Engineer: The target is the putative N-acetyltransferase YjaB: MIRTYREEDIDQVLDIWLSASIKAHGFVDPEFWESKVDEMRDRYIPASETFVYECNDQVVGFYSLFEDTLAAIFVDPDLQGQGIGTTLLDDAKGRREELRLTVYRENAPSVRFYEKHGFVPLGEQVDENTGHAEIVMRYRV

The starting nanobody is: QLQLVESGGGLVQAGGSMRLSCAASRNVNFLYMGWHRQAPGKQRELVAKIYYDETDYADSVKGRFTISRDNTKNTVYLQMNSLKVEDTAVYYCAALESTAGLFYWGQGTQVTVSS

Structure prediction before any mutation:
Amino acid sequence: MIRTYREEDIDQVLDIWLSASIKAHGFVDPEFWESKVDEMRDRYIPASETFVYECNDQVVGFYSLFEDTLAAIFVDPDLQGQGIGTTLLDDAKGRREELRLTVYRENAPSVRFYEKHGFVPLGEQVDENTGHAEIVMRYRV
Amino acid sequence: QLQLVESGGGLVQAGGSMRLSCAASRNVNFLYMGWHRQAPGKQRELVAKIYYDETDYADSVKGRFTISRDNTKNTVYLQMNSLKVEDTAVYYCAALESTAGLFYWGQGTQVTVSS
Repeated sequence: MIRTYREEDIDQVLDIWLSASIKAHGFVDPEFWESKVDEMRDRYIPASETFVYECNDQVVGFYSLFEDTLAAIFVDPDLQGQGIGTTLLDDAKGRREELRLTVYRENAPSVRFYEKHGFVPLGEQVDENTGHAEIVMRYRV
Repeated sequence: QLQLVESGGGLVQAGGSMRLSCAASRNVNFLYMGWHRQAPGKQRELVAKIYYDETDYADSVKGRFTISRDNTKNTVYLQMNSLKVEDTAVYYCAALESTAGLFYWGQGTQVTVSS
């Protein structure tokens, strides 16, 4: 069940974000993601509109919006492949007329996931924080 | 830590013009850059945004304000024309690197429009 984020969810959200980011991004040192946890806690999550997927009173996935940007979408790595990501993405699509995001080109599973769900590439850029190429994608309702 | 530095605010007479600048402390590509403002006693509101290939404006400033970007300086500008007293606010620059999940606010710059 998807519900609005509450401040008490922060530790579960950060655990999912960190573990899923490391798993998805083998081409980036895990220490990069670890170094960003405080910024996620103190800046990103408070500035975003966040929704969580809850199962048996546990947060197992979430997404965050800032304006028309899908700024984050993550599922507990142990529970990926069970349709949770699709459920989260469909909920996000229902909240905006248009969604935009970036995804690393080397994260092929995520690129395929977004393409399957109607996102189209607008172009590419380099993430100066990591040096890796990222694809800018858009979904229109 | 990456910083956004706003500049260009100050006092201006109604009907006048002013240009705000927002510079990133290092060269980065942002998915989103935008200007928000907060007037006394009001909620912070979007003024103008650039994300990748598109600009957008709040209805209250459309036709009077222009957002632009200088990619060589990693700087976003807000040109404000035909200023009104109701444009008086603290103006904040915001940026988002969606892939890295990093979000930045500047410290804000005061714009005061006198009648």

Where do they meet?

Analyst: The binder covers target strands around F66, R100 and T102, with CDR3 reaching nearby helices and an acidic patch at D127 and E134. Numbering is sequential along each chain, not an antibody scheme. All structures and outcomes here are computed predictions, untested by experiment.

Engineer: Is Y to W at position 51 beneficial, detrimental or neutral?

Analyst: Detrimental, as predicted. This CDR2 residue keeps its packing and backbone hydrogen bond with target R100 and adds L101 and V136. Binder Y52 loses V136, so the larger ring may displace its neighbor.

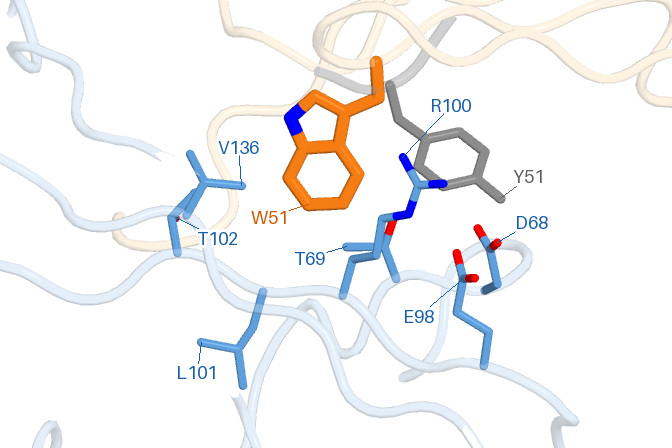
Y to W at position 51, with the old side chain gray, the new orange, and target residues including R100 and V136 blue. Dashes in these pictures mark polar contacts in a single prediction; the text counts only contacts that most of the models share.

Engineer: Does L to Y at position 31 help or hurt?

Analyst: It is predicted to hurt badly. In CDR1, leucine nestles against target T69, L101 and T102. Tyrosine yields no reliable pose, perhaps because its ring cannot fit.

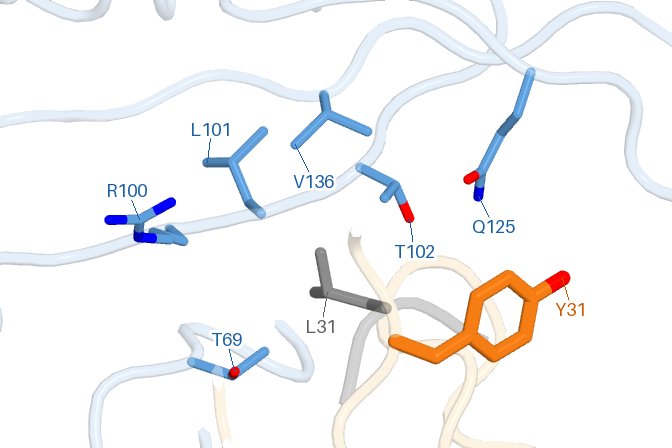
L to Y at position 31, near target T69, L101 and T102.

Engineer: If I introduce Y to V at position 32, does binding go down?

Analyst: Yes, predicted binding drops sharply. This CDR1 tyrosine lies against target F66 and E67. Valine may be too short to reach them, and the binder's placement becomes uncertain.

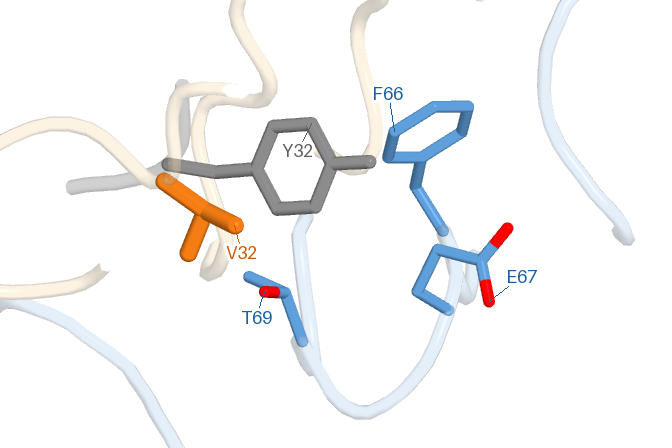
Y to V at position 32, overlaid on the earlier pose near target F66 and E67.

Engineer: Which label fits T to N at position 99?

Analyst: Strongly detrimental, in the model. This CDR3 threonine hydrogen-bonds to target T102 and E134 and touches target Y104. Asparagine gives no dependable pose, suggesting that polarity cannot replace threonine's branched shape.

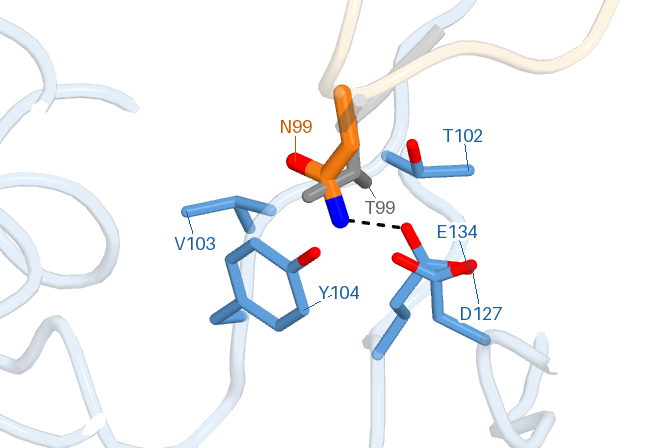
T to N at position 99, near target T102, Y104 and E134.

Engineer: Does Y to F at position 32 help or hurt?

Analyst: It hurts the prediction greatly. Phenylalanine retains the ring that meets target F66 and E67, yet no convincing complex emerges. The hydroxyl seems important, though the baseline's contacts do not show why.

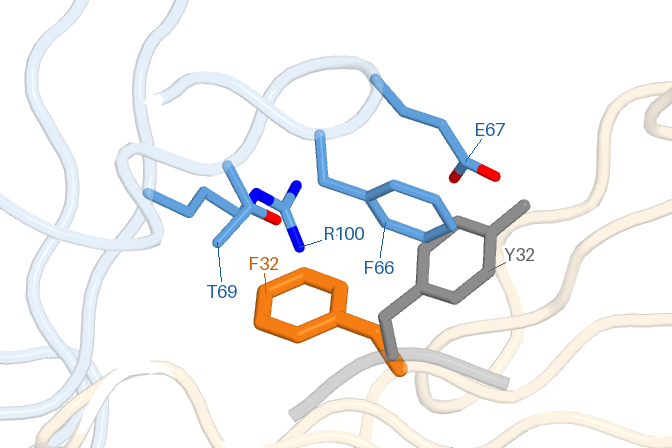
Y to F at position 32, near target F66 and E67.

Engineer: With F to L at position 103, does binding go down?

Analyst: No, predicted binding rises substantially, and this becomes the baseline. The CDR3 phenylalanine touches target Y44, A47 and F66. Leucine keeps only F66, while binder L96 gains target Y44 and binder Y52 hydrogen-bonds to target L122's backbone. Less bulk may let the surrounding residues settle.

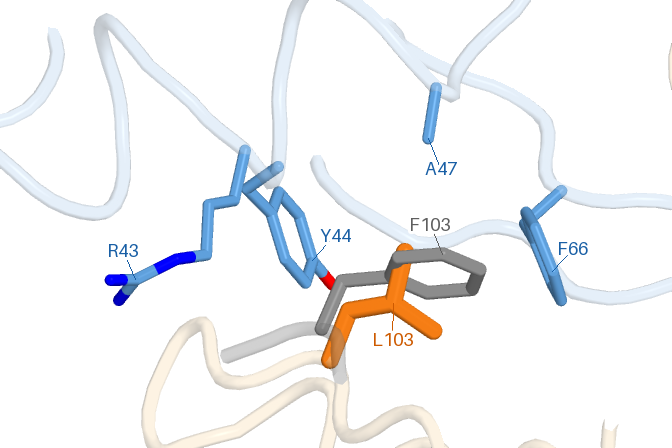
F to L at position 103, near target Y44, A47 and F66.

Engineer: How would you label R to S at position 26?

Analyst: Detrimental, by prediction. In the baseline, this CDR1 arginine rests on target E128, whereas serine makes no lasting contact. Hydrogen bonds from binder Y51 and Y52 also disappear, so the cost may extend beyond CDR1.

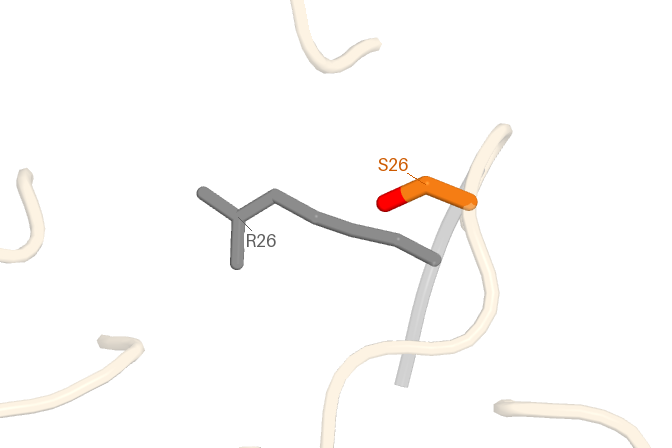
R to S at position 26, with the old binder overlaid on the new pose.

Engineer: Does Y to R at position 32 help or hurt?

Analyst: It hurts severely in the model. Arginine keeps target F66 and forms a salt bridge with E67, so the contacts do not explain the loss. Every replacement tried here falls far short of tyrosine.

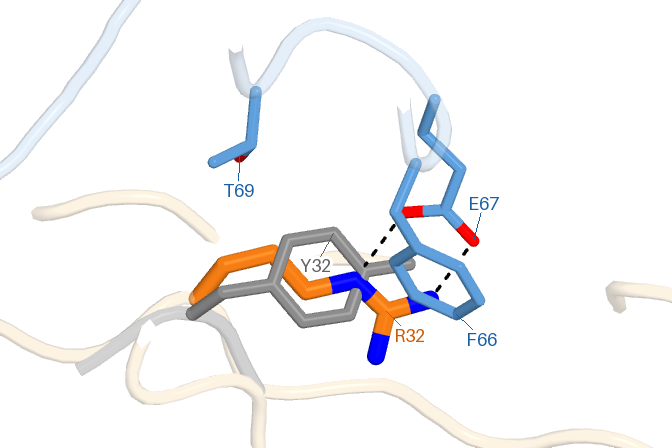
Y to R at position 32, near target F66 and E67.

Engineer: Does A to G at position 100 lower binding?

Analyst: Yes, expected binding falls steeply. This CDR3 alanine touches target F32 and N129. Glycine leaves the pose unresolved, possibly because losing the methyl removes packing and loosens the loop.

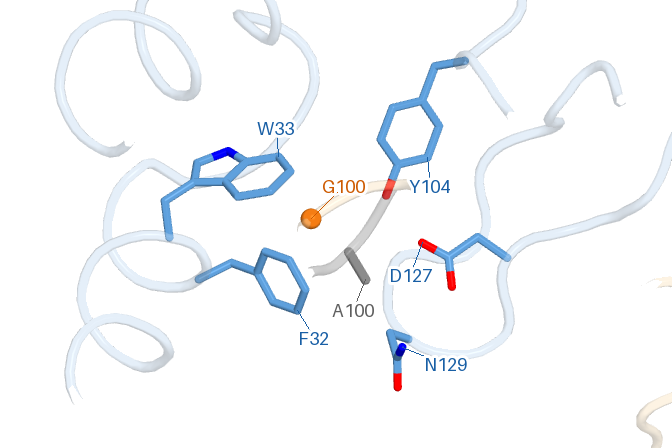
A to G at position 100, near target F32 and N129.

Engineer: And the label for A to S at position 100?

Analyst: Detrimental, the model says. Serine keeps target F32 and hydrogen-bonds to D127 and N129, but binder E97 loses its bond to N129. The new bonds may not repay the cost of taking a hydroxyl out of water.

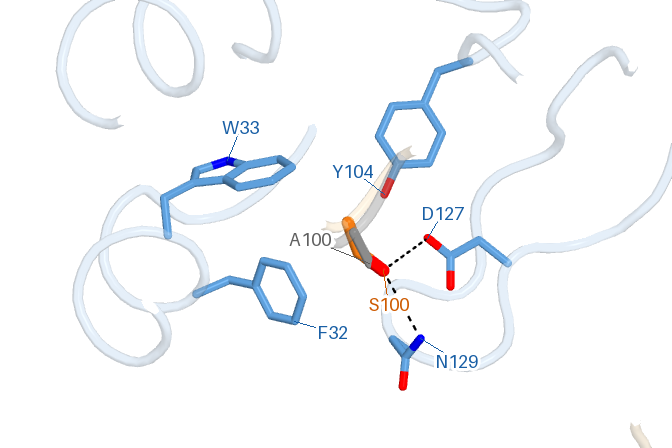
A to S at position 100, near target F32, D127 and N129.

Engineer: Does G to F at position 101 help or hurt?

Analyst: Neither, in the prediction, so glycine stays. From CDR3, it only grazes target M40 and Y44. Phenylalanine packs against these and W17, W33, A72 and F74, but binder S98 and T99 lose hydrogen bonds to target T102, perhaps cancelling the gain.

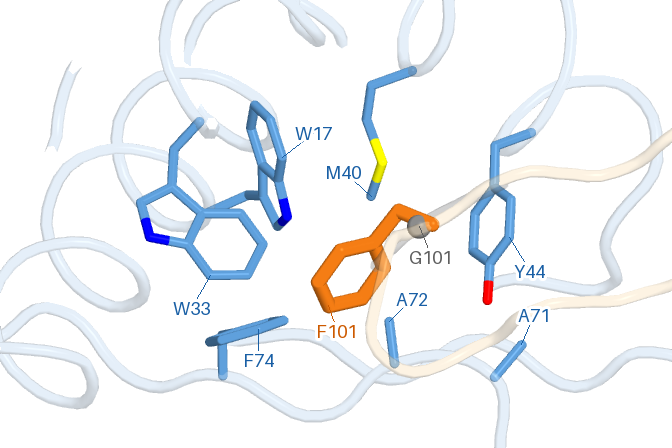
G to F at position 101, near target W17, W33 and F74.

Engineer: If I introduce E to Y at position 54, does binding go down?

Analyst: No, predicted binding holds steady, and glutamate stays. This CDR2 swap gives up salt bridges to target R100, R138 and R140. Hydrogen-bonding to target D68 and removing a like charge near E98 may compensate.

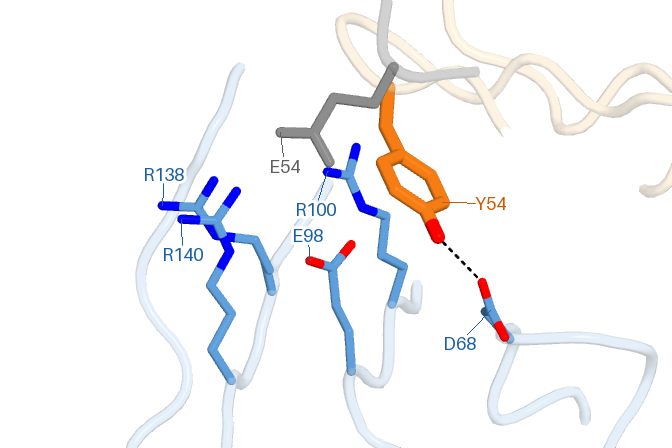
E to Y at position 54, near target D68, R100, R138 and R140.

Engineer: Choose a label for Y to L at position 52.

Analyst: Neutral, as modelled, so the baseline stands. In CDR2, leucine loses the hydrogen bond to target L122's backbone but still touches that residue, and trades G123 for V136. Hydrophobic contact may suffice here.

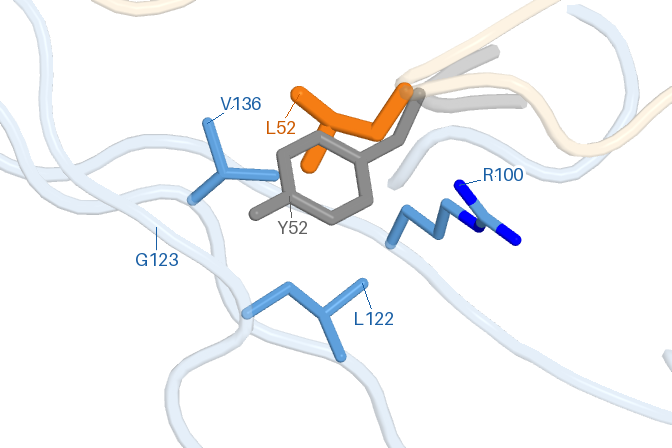
Y to L at position 52, near target L122, G123 and V136.

Engineer: Does E to K at position 97 help or hurt?

Analyst: It is predicted to help, and joins L103 in the baseline. The CDR3 glutamate hydrogen-bonds to target N129 but sits near negatively charged D127. Lysine forms salt bridges with target D127 and E134, plausibly turning repulsion into attraction.

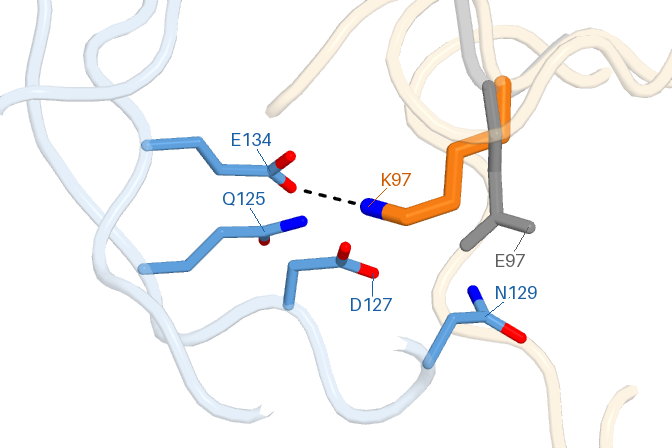
E to K at position 97, near target D127, N129 and E134.

Engineer: On this baseline, does G to F at position 101 lower binding?

Analyst: Yes, computed binding drops sharply. Where glycine brushes target E39, M40 and Y44, the ring meets M40, Y44, S48, S64, A71 and A72, missing the tryptophans it reaches in the earlier trial. With K97 present, the loop may accommodate bulk differently.

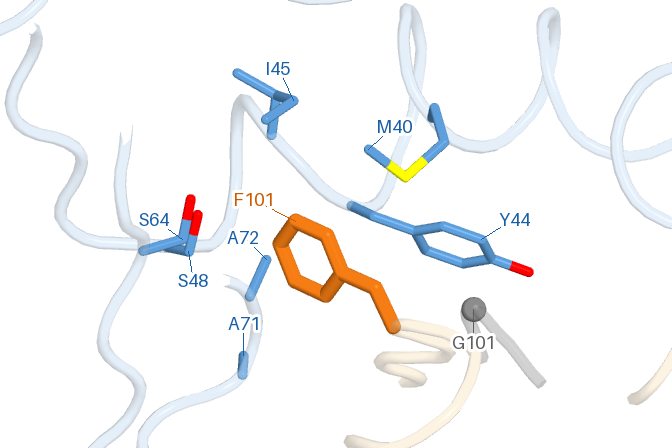
G to F at position 101, near target Y44, S48 and S64.

Engineer: Is Y to D at position 51 beneficial, detrimental or neutral?

Analyst: Detrimental, as predicted. Tyrosine now lies against target T69, R100 and V136, hydrogen-bonding to T102 and the L101 backbone. Aspartate holds only R100 and approaches target D68, which probably repels it.

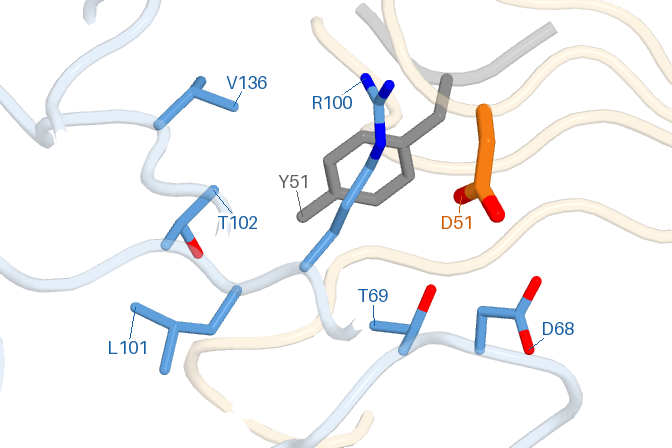
Y to D at position 51, near target D68, R100 and T102.

Engineer: Does L to I at position 103 help or hurt?

Analyst: It hurts in the model. Isoleucine keeps leucine's current partners, target Y44, A47 and F66, and adds R43. Binder L31 loses target Q125 and V136, but the local contacts offer no clear explanation.

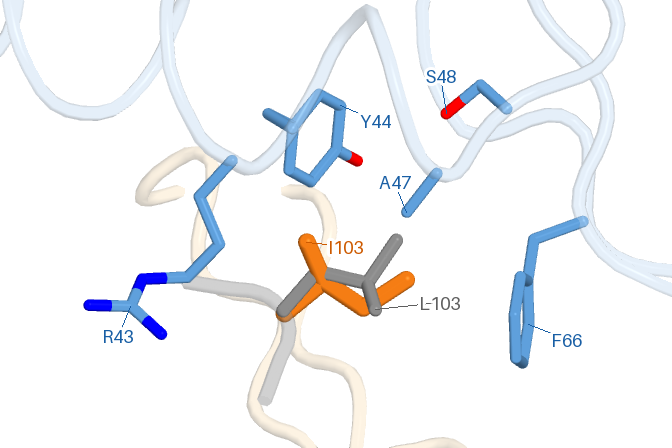
L to I at position 103, near target R43, Y44 and F66.

Engineer: With Y to R at position 104, does binding go down?

Analyst: No, it is expected to hold steady, so tyrosine stays. This CDR3 swap replaces a hydrogen bond to target E39 with a salt bridge, but the positive charge beside target R43 may offset that.

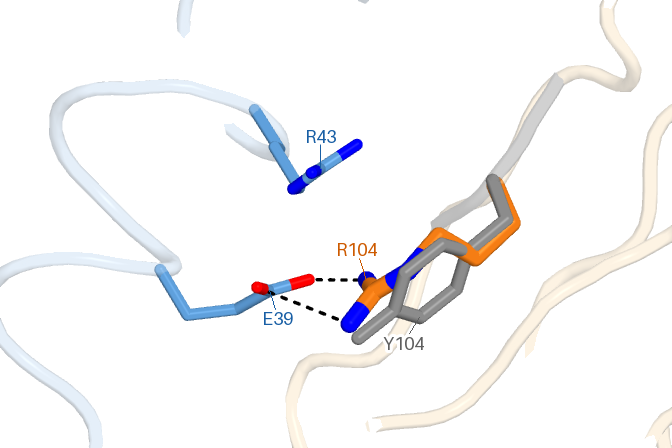
Y to R at position 104, near target E39 and R43.

Engineer: Which design is best overall?

Analyst: The one combining F to L at position 103 with E to K at position 97. It is predicted to be far better than the start, with a confidently modelled interface.

Its sequence is: QLQLVESGGGLVQAGGSMRLSCAASRNVNFLYMGWHRQAPGKQRELVAKIYYDETDYADSVKGRFTISRDNTKNTVYLQMNSLKVEDTAVYYCAALKSTAGLLYWGQGTQVTVSS

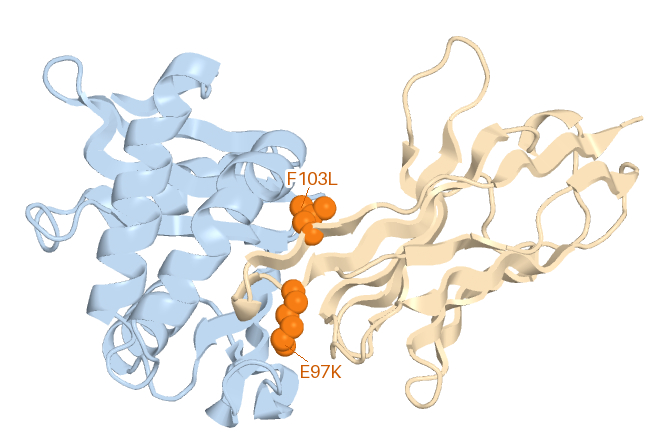
The final complex, with the target pale blue, the binder pale orange and the changed side chains as orange spheres.

Engineer: What does this target want from a binder?

Analyst: The predictions favor lysine at 97, facing target D127 and E134, and leucine over phenylalanine or isoleucine at 103, beside target F66. They also favor keeping the binder's close fits: L31 and Y51 on the strands, Y32 with its hydroxyl by target F66 and E67, the hydrogen-bonding T99, and the small methyl of A100. Arginine is preferred to serine at 26, while 52, 54 and 104 tolerate the swaps tried.

They argue against larger side chains at 31 and 51, an acid at 51 or 97, and phenylalanine at 101 alongside K97. Extra contacts alone do not promise a better design, and a swap that is neutral on one baseline can be costly on another.